The target is an RNHCP domain-containing protein from Nitrospiraceae, or possibly one domain of it. Its binding site spreads across several strands and their adjoining loops, mixing hydrophobic side chains with polar and charged ones.

Target sequence: MGNVFQSGAFLQQCFSVHPLSLNFKLFTLPDTIGIFCLNCKSRHRLTVGTITRIIGDAEWSEEGAGTKLGTCASRHQEALHVTEVSVDRDIVQFRCRECRVGFQATVSLFETYQP

The starting design, a 77-residue minibinder: SNKKFQEILKEYRKKLKDLRNKKGVSKKEVKDVAFDFEFFVAFLDLEDGINVKDLTDEDLEEARELSREFLKLLKSV

In silico complex, binder last:
């Protein structure tokens, strides 16, 4: 059993130091994203709100974003990877390599479970 | 089927039973256990001591059914 930290700082550190060790999954629990760090063996739970598609530089669309993310997670979840973590802005960004579509999710709660 | 996988399922079945029988259990308490279990299932291929190729479709369906039981309990609390 590990400790639970209600902070995004550990996930942000993992992203800064070893971003390729982060494994992303969309969970069946409502509004939940799970991230596992292969390097630290840490487990991250993100409670998310609004999901948008990144359609340009500083340009986003909510239209169909949740449905598109669900499709990507169902068909090629291994292609989804984290591209940005910002605790200051309460967001996480991720991208599907297969569809070449970027997403942004607002995060209402960051939790880290350490081994 | 994988011995460690089945031991972990047994542990979570016990946790589910205990939560169902506990008076005054909170949504947070149920959600935390449900998350731990779904995390385990979602990242099976990264779990030490589990060989995913030893798991049958029935093993995997057993895990999915247990996830659904946790979600059902979460909605009822």
């Amino acid at each position: 059993m590990g400790n639970v930290f209600q902070s995004g700082a550990f996930l942000q550190q993992c992203f800064s130091v070893h971003p390729l060790s982060l494994n992303f999954k969309l969970f069946t629990l409502p509004d939940t994203i799970g991230i596992f760090c292969l390097n630290c063996k840490s487990r991250h739970r993100l409670t998310v709100g609004t999901i948008t598609r990144i359609i340009g530089d500083a340009e986003w669309s909510e239209e169909g974003a949740g449905t598109k993310l669900g499709t990507c997670a169902s068909r090629h979840q291994e292609a989804l990877h984290v591209t940005e973590v910002s605790v200051d802005r309460d967001i996480v960004q991720f991208r599907c390599r297969e569809c070449r579509v970027g997403f942004q999710a607002t995060v209402s709660l960051f939790e880290t479970y350490q081994p | 089927s994988n011995k460690k996988f089945q031991e972990i399922l047994k542990e979570y079945r016990k946790k589910l039973k205990d939560l169902r029988n506990k008076k005054g259990v909170s949504k947070k308490e149920v959600k935390d256990v449900a998350f731990d279990f779904e995390f385990f299932v979602a990242f099976l291929d990264l779990e030490d001591g589990i060989n995913v190729k030893d798991l049958t479709d029935e093993d995997l369906e057993e895990a999915r059914e247990l996830s659904r039981e946790f979600l059902k309990l979460l909605k009822s609390v």

Every structure and binding outcome here is a computed prediction, not a measurement.

The binder begins with its second helix laid across the site, against target F27, L29 and F36 and within reach of the positively charged target K25, R43 and R45. Each design applies one or two swaps to the running best.

## Design 1: E38A+L46K

The E38A+L46K variant's predicted affinity sinks below the starting design's. Binder E38, in helix 2, had hydrogen-bonded to target T28 and L29, while loop residue L46 rested against target F36 and L38. The variant has no reliable bound structure, and either swap could be responsible. The starting design stays.

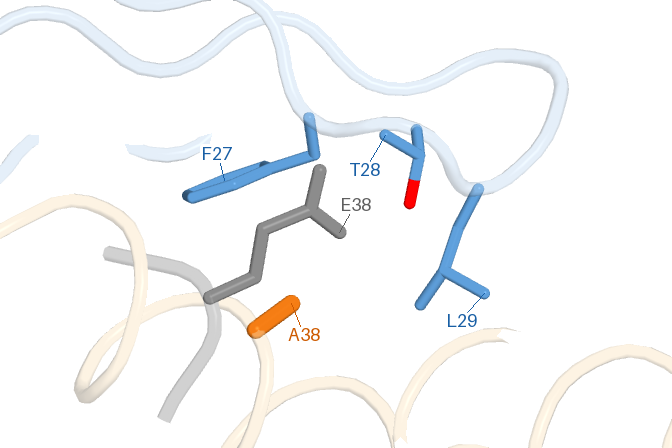
E38A beside target F27, T28 and L29, with the old side chain in gray, the new one in orange and target residues in blue. Only one of the repeated predictions is pictured each time, with dashes for its possible hydrogen bonds; the description keeps to bonds found in a majority of the models.

## Design 2: K28R+L46Y

Edited by K28R+L46Y, the binder is expected to hold the target more strongly. In helix 2, K28 had no lasting contact, whereas arginine forms a salt bridge with target E111, despite approaching the like charge of target R45. Y46 keeps leucine's contacts with target F36 and L38, now using a broad aromatic ring. Either could help, and both carry forward.

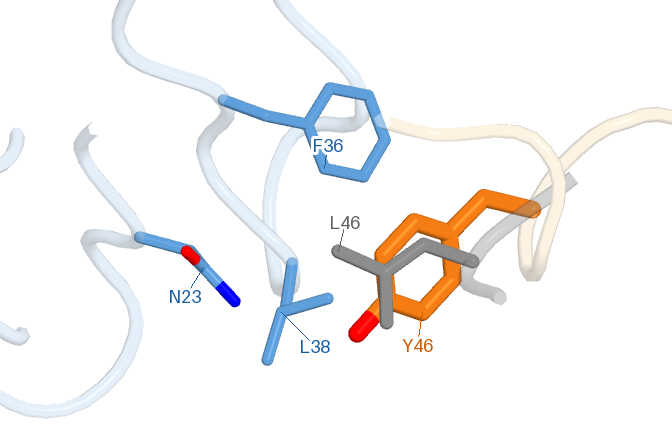
L46Y with target N23, F36 and L38.

## Design 3: R28F+F35E

R28F+F35E is predicted to be highly unfavorable for binding. Position 28 gives up the charge behind its salt bridge. Helix 2 also loses F35, whose ring sat among target F27, L29, T32, R45 and Y113, a partly hydrophobic setting that may suit glutamate poorly. No convincing complex emerges, and the pair is dropped.

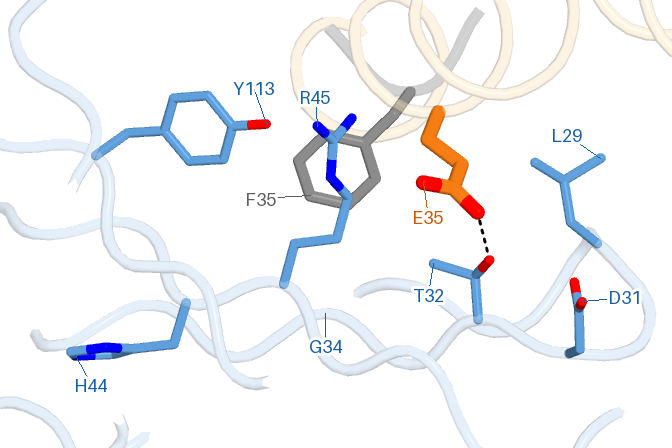
F35E near target L29, T32, R45 and Y113.

## Design 4: A42Q

The A42Q variant shows far better modelled binding. Alanine, late in helix 2, touched target F27 and made a backbone hydrogen bond to target K25. Glutamine lies against both residues, although that bond is absent from this model. Its longer side chain plausibly fills space that alanine left empty. A42Q joins the running best.

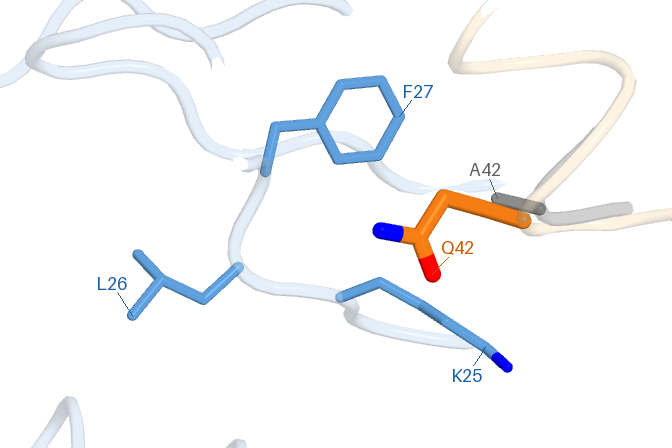
A42Q alongside target K25, L26 and F27.

## Design 5: I8A+Q42A

Against the target, the I8A+Q42A form is computed to perform far worse than the running best. Back as alanine, binder position 42 keeps target F27 but loses target K25. That reversal is the likely cause, given Design 4. Position 8 in helix 1 has no regular target contact either way, though shrinking it might loosen the binder's fold. Neither swap is kept.

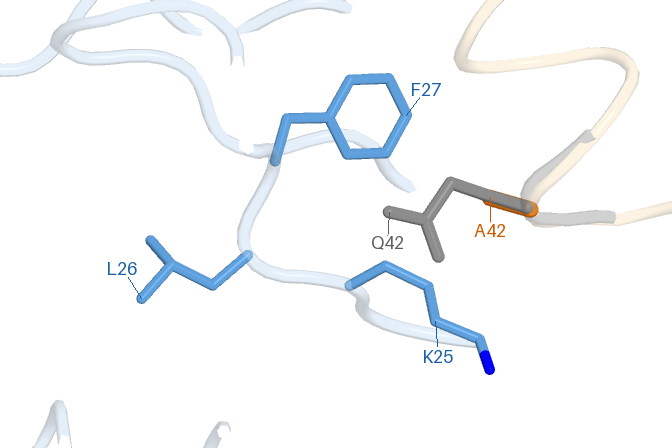
Q42A alongside target K25, L26 and F27.

## Design 6: F43L

Following F43L, the target is predicted to be bound far less well than by the running best. Binder F43, in helix 2, spans target N23, K25, F27, G34, I35 and F36. With leucine, the binder cannot be placed reliably. Leucine is hydrophobic too, so the ring's size and flatness probably matter. F43 stays.

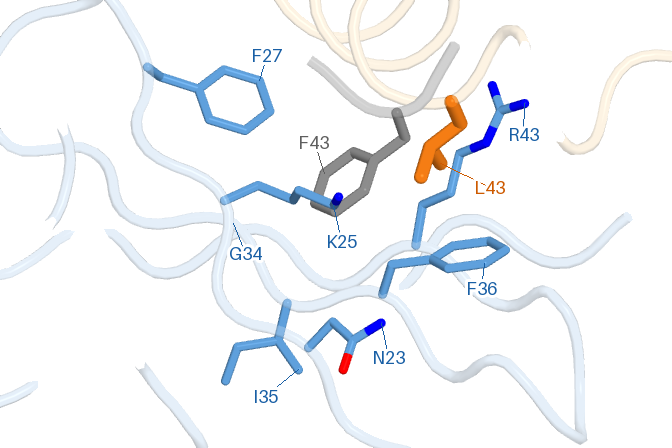
F43L among target N23, K25, F27, G34, I35 and F36.

## Design 7: F35E+E47L

The F35E+E47L variant's computed affinity falls far below the running best. Binder E35 gains a hydrogen bond to target T32 and a salt bridge with target R45, but loses the ring's contacts with target M1, F27 and Y113 and sits near the negative target E111. In the binder's loop, E47L removes a salt bridge with target R43. The new polar bonds apparently cannot cover these losses, and both swaps are discarded.

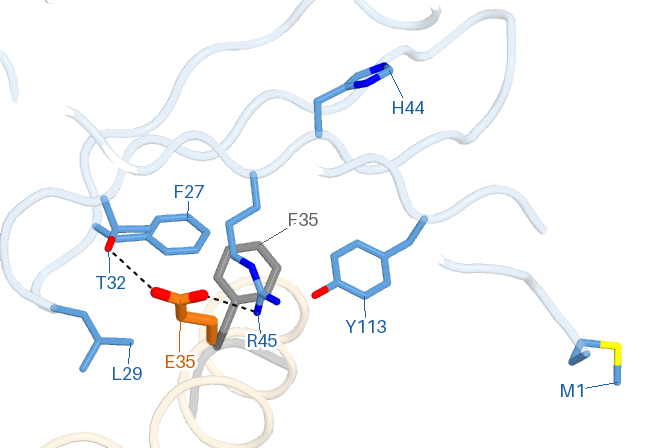
F35E with target M1, F27, L29, T32, R45 and Y113.

## Design 8: F43N

With F43N, the binder is expected to grip the target much less strongly. A small polar amide replaces the ring that stretched across the target's strands from N23 to F36, and no dependable bound arrangement is found. Asparagine probably covers too little of this surface and is costly to pull out of water. The running best stands.

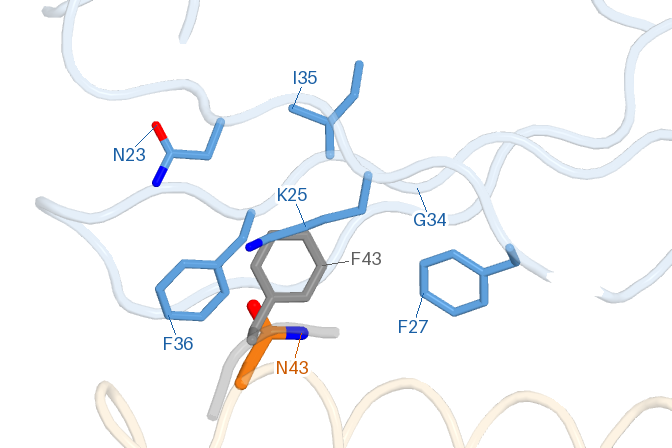
F43N among target N23, K25, F27, G34, I35 and F36.

## Design 9: Q42D+E47Q

In the prediction, Q42D+E47Q is very unfavorable for binding. Aspartate is shorter than the glutamine that lay against target K25 and F27, and it would bring a charge beside that ring. Neutralizing binder E47 rules out its salt bridge with target R43. With no trustworthy complex, these explanations remain guesses. Neither swap carries forward.

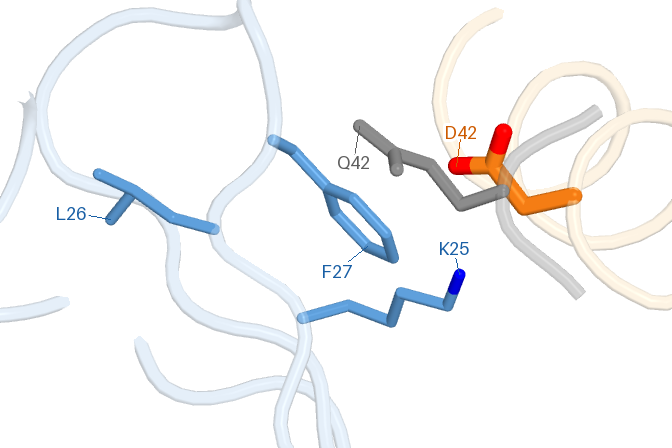
Q42D next to target K25, L26 and F27.

## Design 10: L55I

The L55I variant shows better predicted binding. Neither side chain at this binder loop position makes sustained contact with the target. Binder F39 picks up target G34, but that contact also appears in designs that fare worse, so the contacts do not explain the gain. L55I is kept.

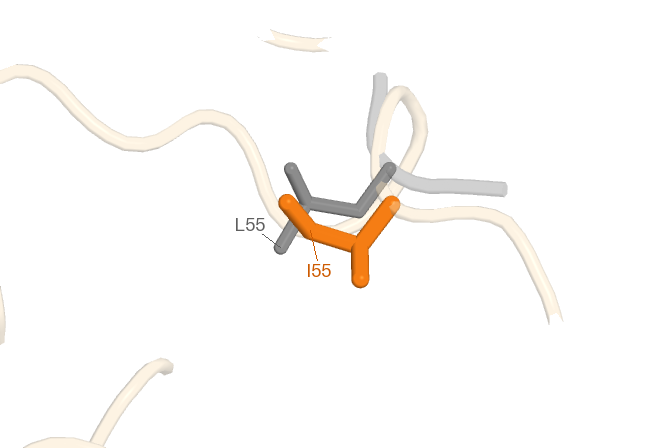
L55I, with no target residue close enough to be drawn.

## Design 11: S67I+L71V

The S67I+L71V form is modelled to outperform the running best. Both swaps lie in helix 3. I67 reaches target T28, where serine had no stable contact, and V71 adds target P30 to leucine's partners, target T28 and L29. Binder L74 now meets target P30 too, and binder K31 gains hydrogen bonds to target R45 and T47.

The two branched, hydrophobic side chains may let helix 3 settle more snugly against the target's loop. Their shares cannot be separated, and both enter the running best.

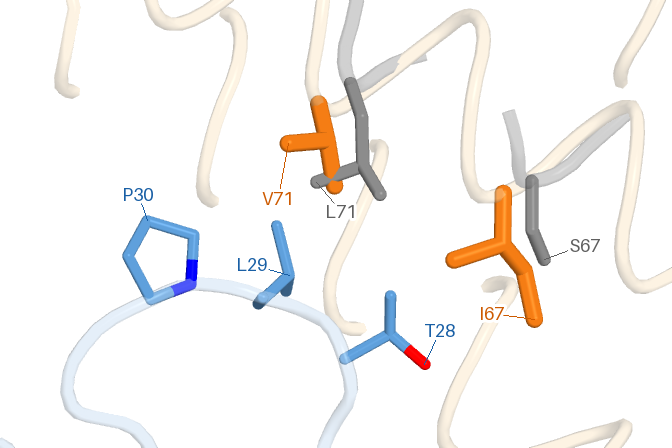
S67I and L71V beside target T28, L29 and P30.

## Design 12: F35L+F43I

After F35L+F43I, the target is expected to be held far more weakly than by the running best. Binder L35 keeps target F27, L29 and R45 but loses target T32 and Y113. Binder I43 touches only target F36 and R43. Both replacements are still hydrophobic, which suggests they lack the reach and shape of the rings. Both are dropped.

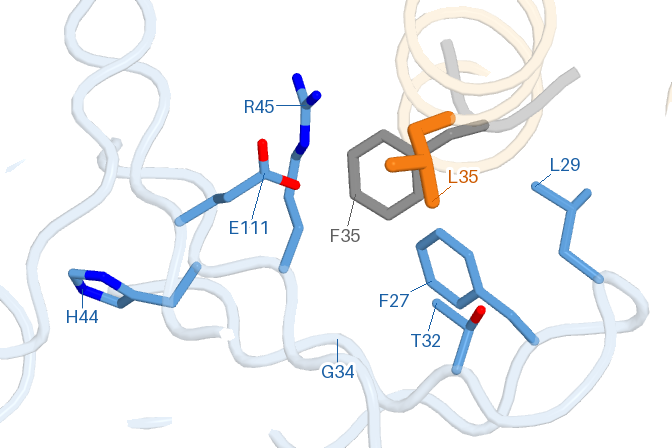
F35L near target F27, L29, T32, R45 and E111.

## Design 13: F39W+F43K

The F39W+F43K variant's predicted affinity drops far below the running best. In helix 2, W39 retains phenylalanine's contacts with target F27, I35, F36 and R43 and adds target G34. Binder K43 hydrogen-bonds to target N23, but packs only against target F36 and puts a positive charge near target K25. Lysine looks the likelier culprit, though tryptophan is not tested alone. Neither is kept.

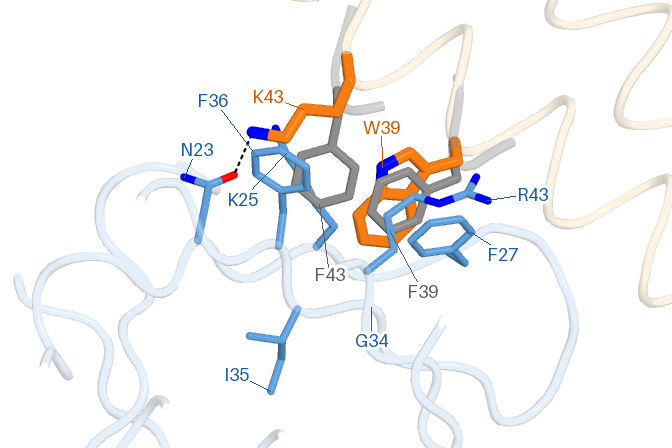
F39W and F43K with target N23, K25, F27, G34, I35, F36 and R43.

## Design 14: F43L

Given F43L again, the updated running best is predicted to bind much less strongly. This time there is a complex to inspect, and of the ring's former partners, leucine keeps only target F36. Nearby, binder Q42 loses target F27 while gaining a hydrogen bond to target Q77, and binder Y46 loses its hydrogen bond to target N23. The ring may therefore also help position its neighbors, and it stays.

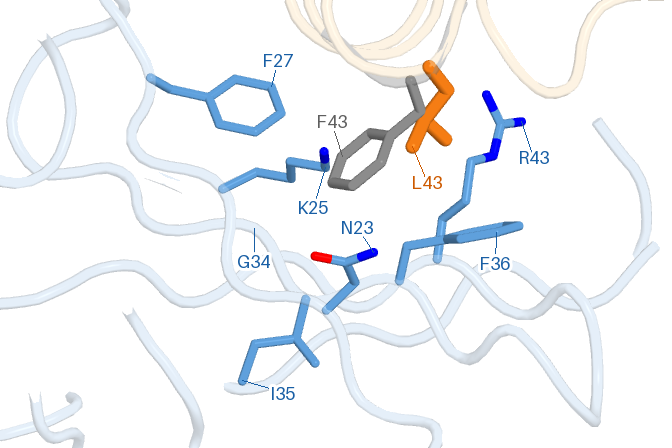
F43L among target N23, K25, F27, G34, I35 and F36.

## Design 15: E38P

E38P is computed to be strongly unfavorable for binding. Binder E38 had rested on target F27 and T28, hydrogen-bonding to the target's T28 side chain and its backbone at T28 and L29. Proline cannot reproduce those bonds and tends to break helices. Either effect could explain why no credible complex appears, and E38 remains.

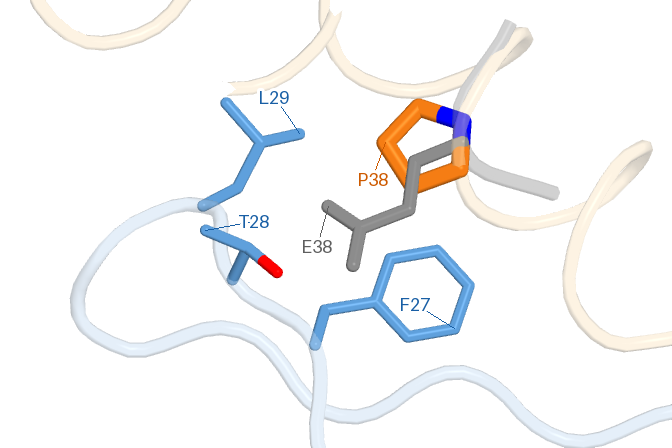
E38P, laid onto the earlier design's pose, beside target F27, T28 and L29.

## Design 16: R28K+V71K

The R28K+V71K variant shows poorer modelled binding. Lysine at binder position 28 keeps the charge but loses the salt bridge with target E111. Binder K71 still touches target T28 and hydrogen-bonds to its backbone, but gives up target L29 and P30. Binder I67 also loses its contact, and binder K31 its hydrogen bonds. Both swaps could contribute, and both are set aside.

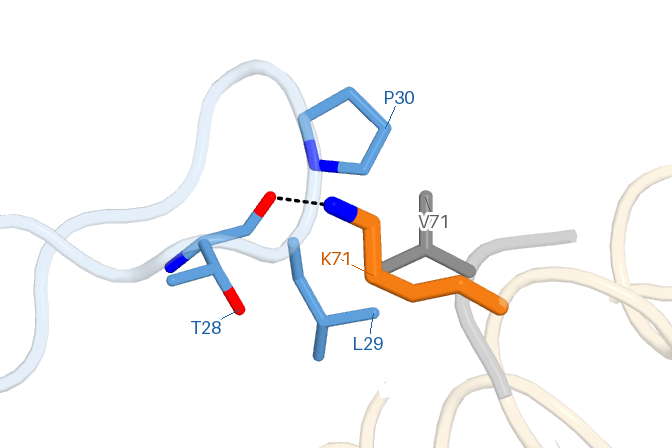
V71K beside target T28, L29 and P30.

## Design 17: F35I

The F35I form is predicted to fare far worse than the running best. Isoleucine retains target F27, L29, T32 and R45 but misses target Y113. Binder F39 also loses target I35 and F36, and binder K31 loses its backbone hydrogen bond to target R45. The smaller, branched side chain may change how helix 2 sits, and the swap is not kept.

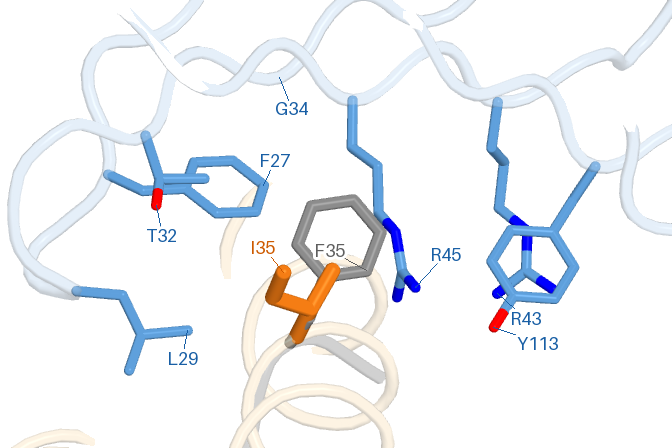
F35I near target F27, L29, T32, R45 and Y113.

## What this target wants

The overall best is Design 11, which carries K28R+A42Q+L46Y+L55I+S67I+L71V. Its predicted binding is far better than the starting design's, and its interface is modelled with confidence.

Final sequence: SNKKFQEILKEYRKKLKDLRNKKGVSKREVKDVAFDFEFFVQFLDYEDGINVKDITDEDLEEARELIREFVKLLKSV

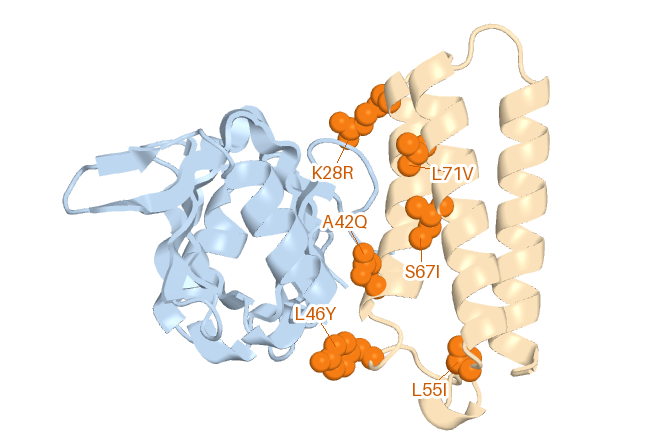
The whole final complex, with the target in pale blue, the binder in pale orange and side chains that differ from the start as orange spheres.

The predictions favor an aromatic face on binder helix 2, built from F35, F39 and F43. The evidence is firmest at 35 and 43, where even a single hydrophobic substitute costs a great deal. Beside the rings, they favor glutamine at 42 to lie along target K25 and F27, and glutamate at 38 to hydrogen-bond with the target's T28 and L29 loop.

Around this core, the preferences come from paired swaps and are less certain. They point to arginine at binder position 28 for target E111, tyrosine at 46 for target N23, F36 and L38, and branched hydrophobic side chains at 67 and 71 for the target loop from T28 to P30. Isoleucine at binder position 55 is also favored, for no evident reason.

The predictions argue against smaller or charged side chains at binder positions 35 and 43, a shorter one at 42, proline at 38 and probably lysine at 71. On this surface, they consistently disfavor designs that trade broad hydrophobic packing for a new hydrogen bond or salt bridge.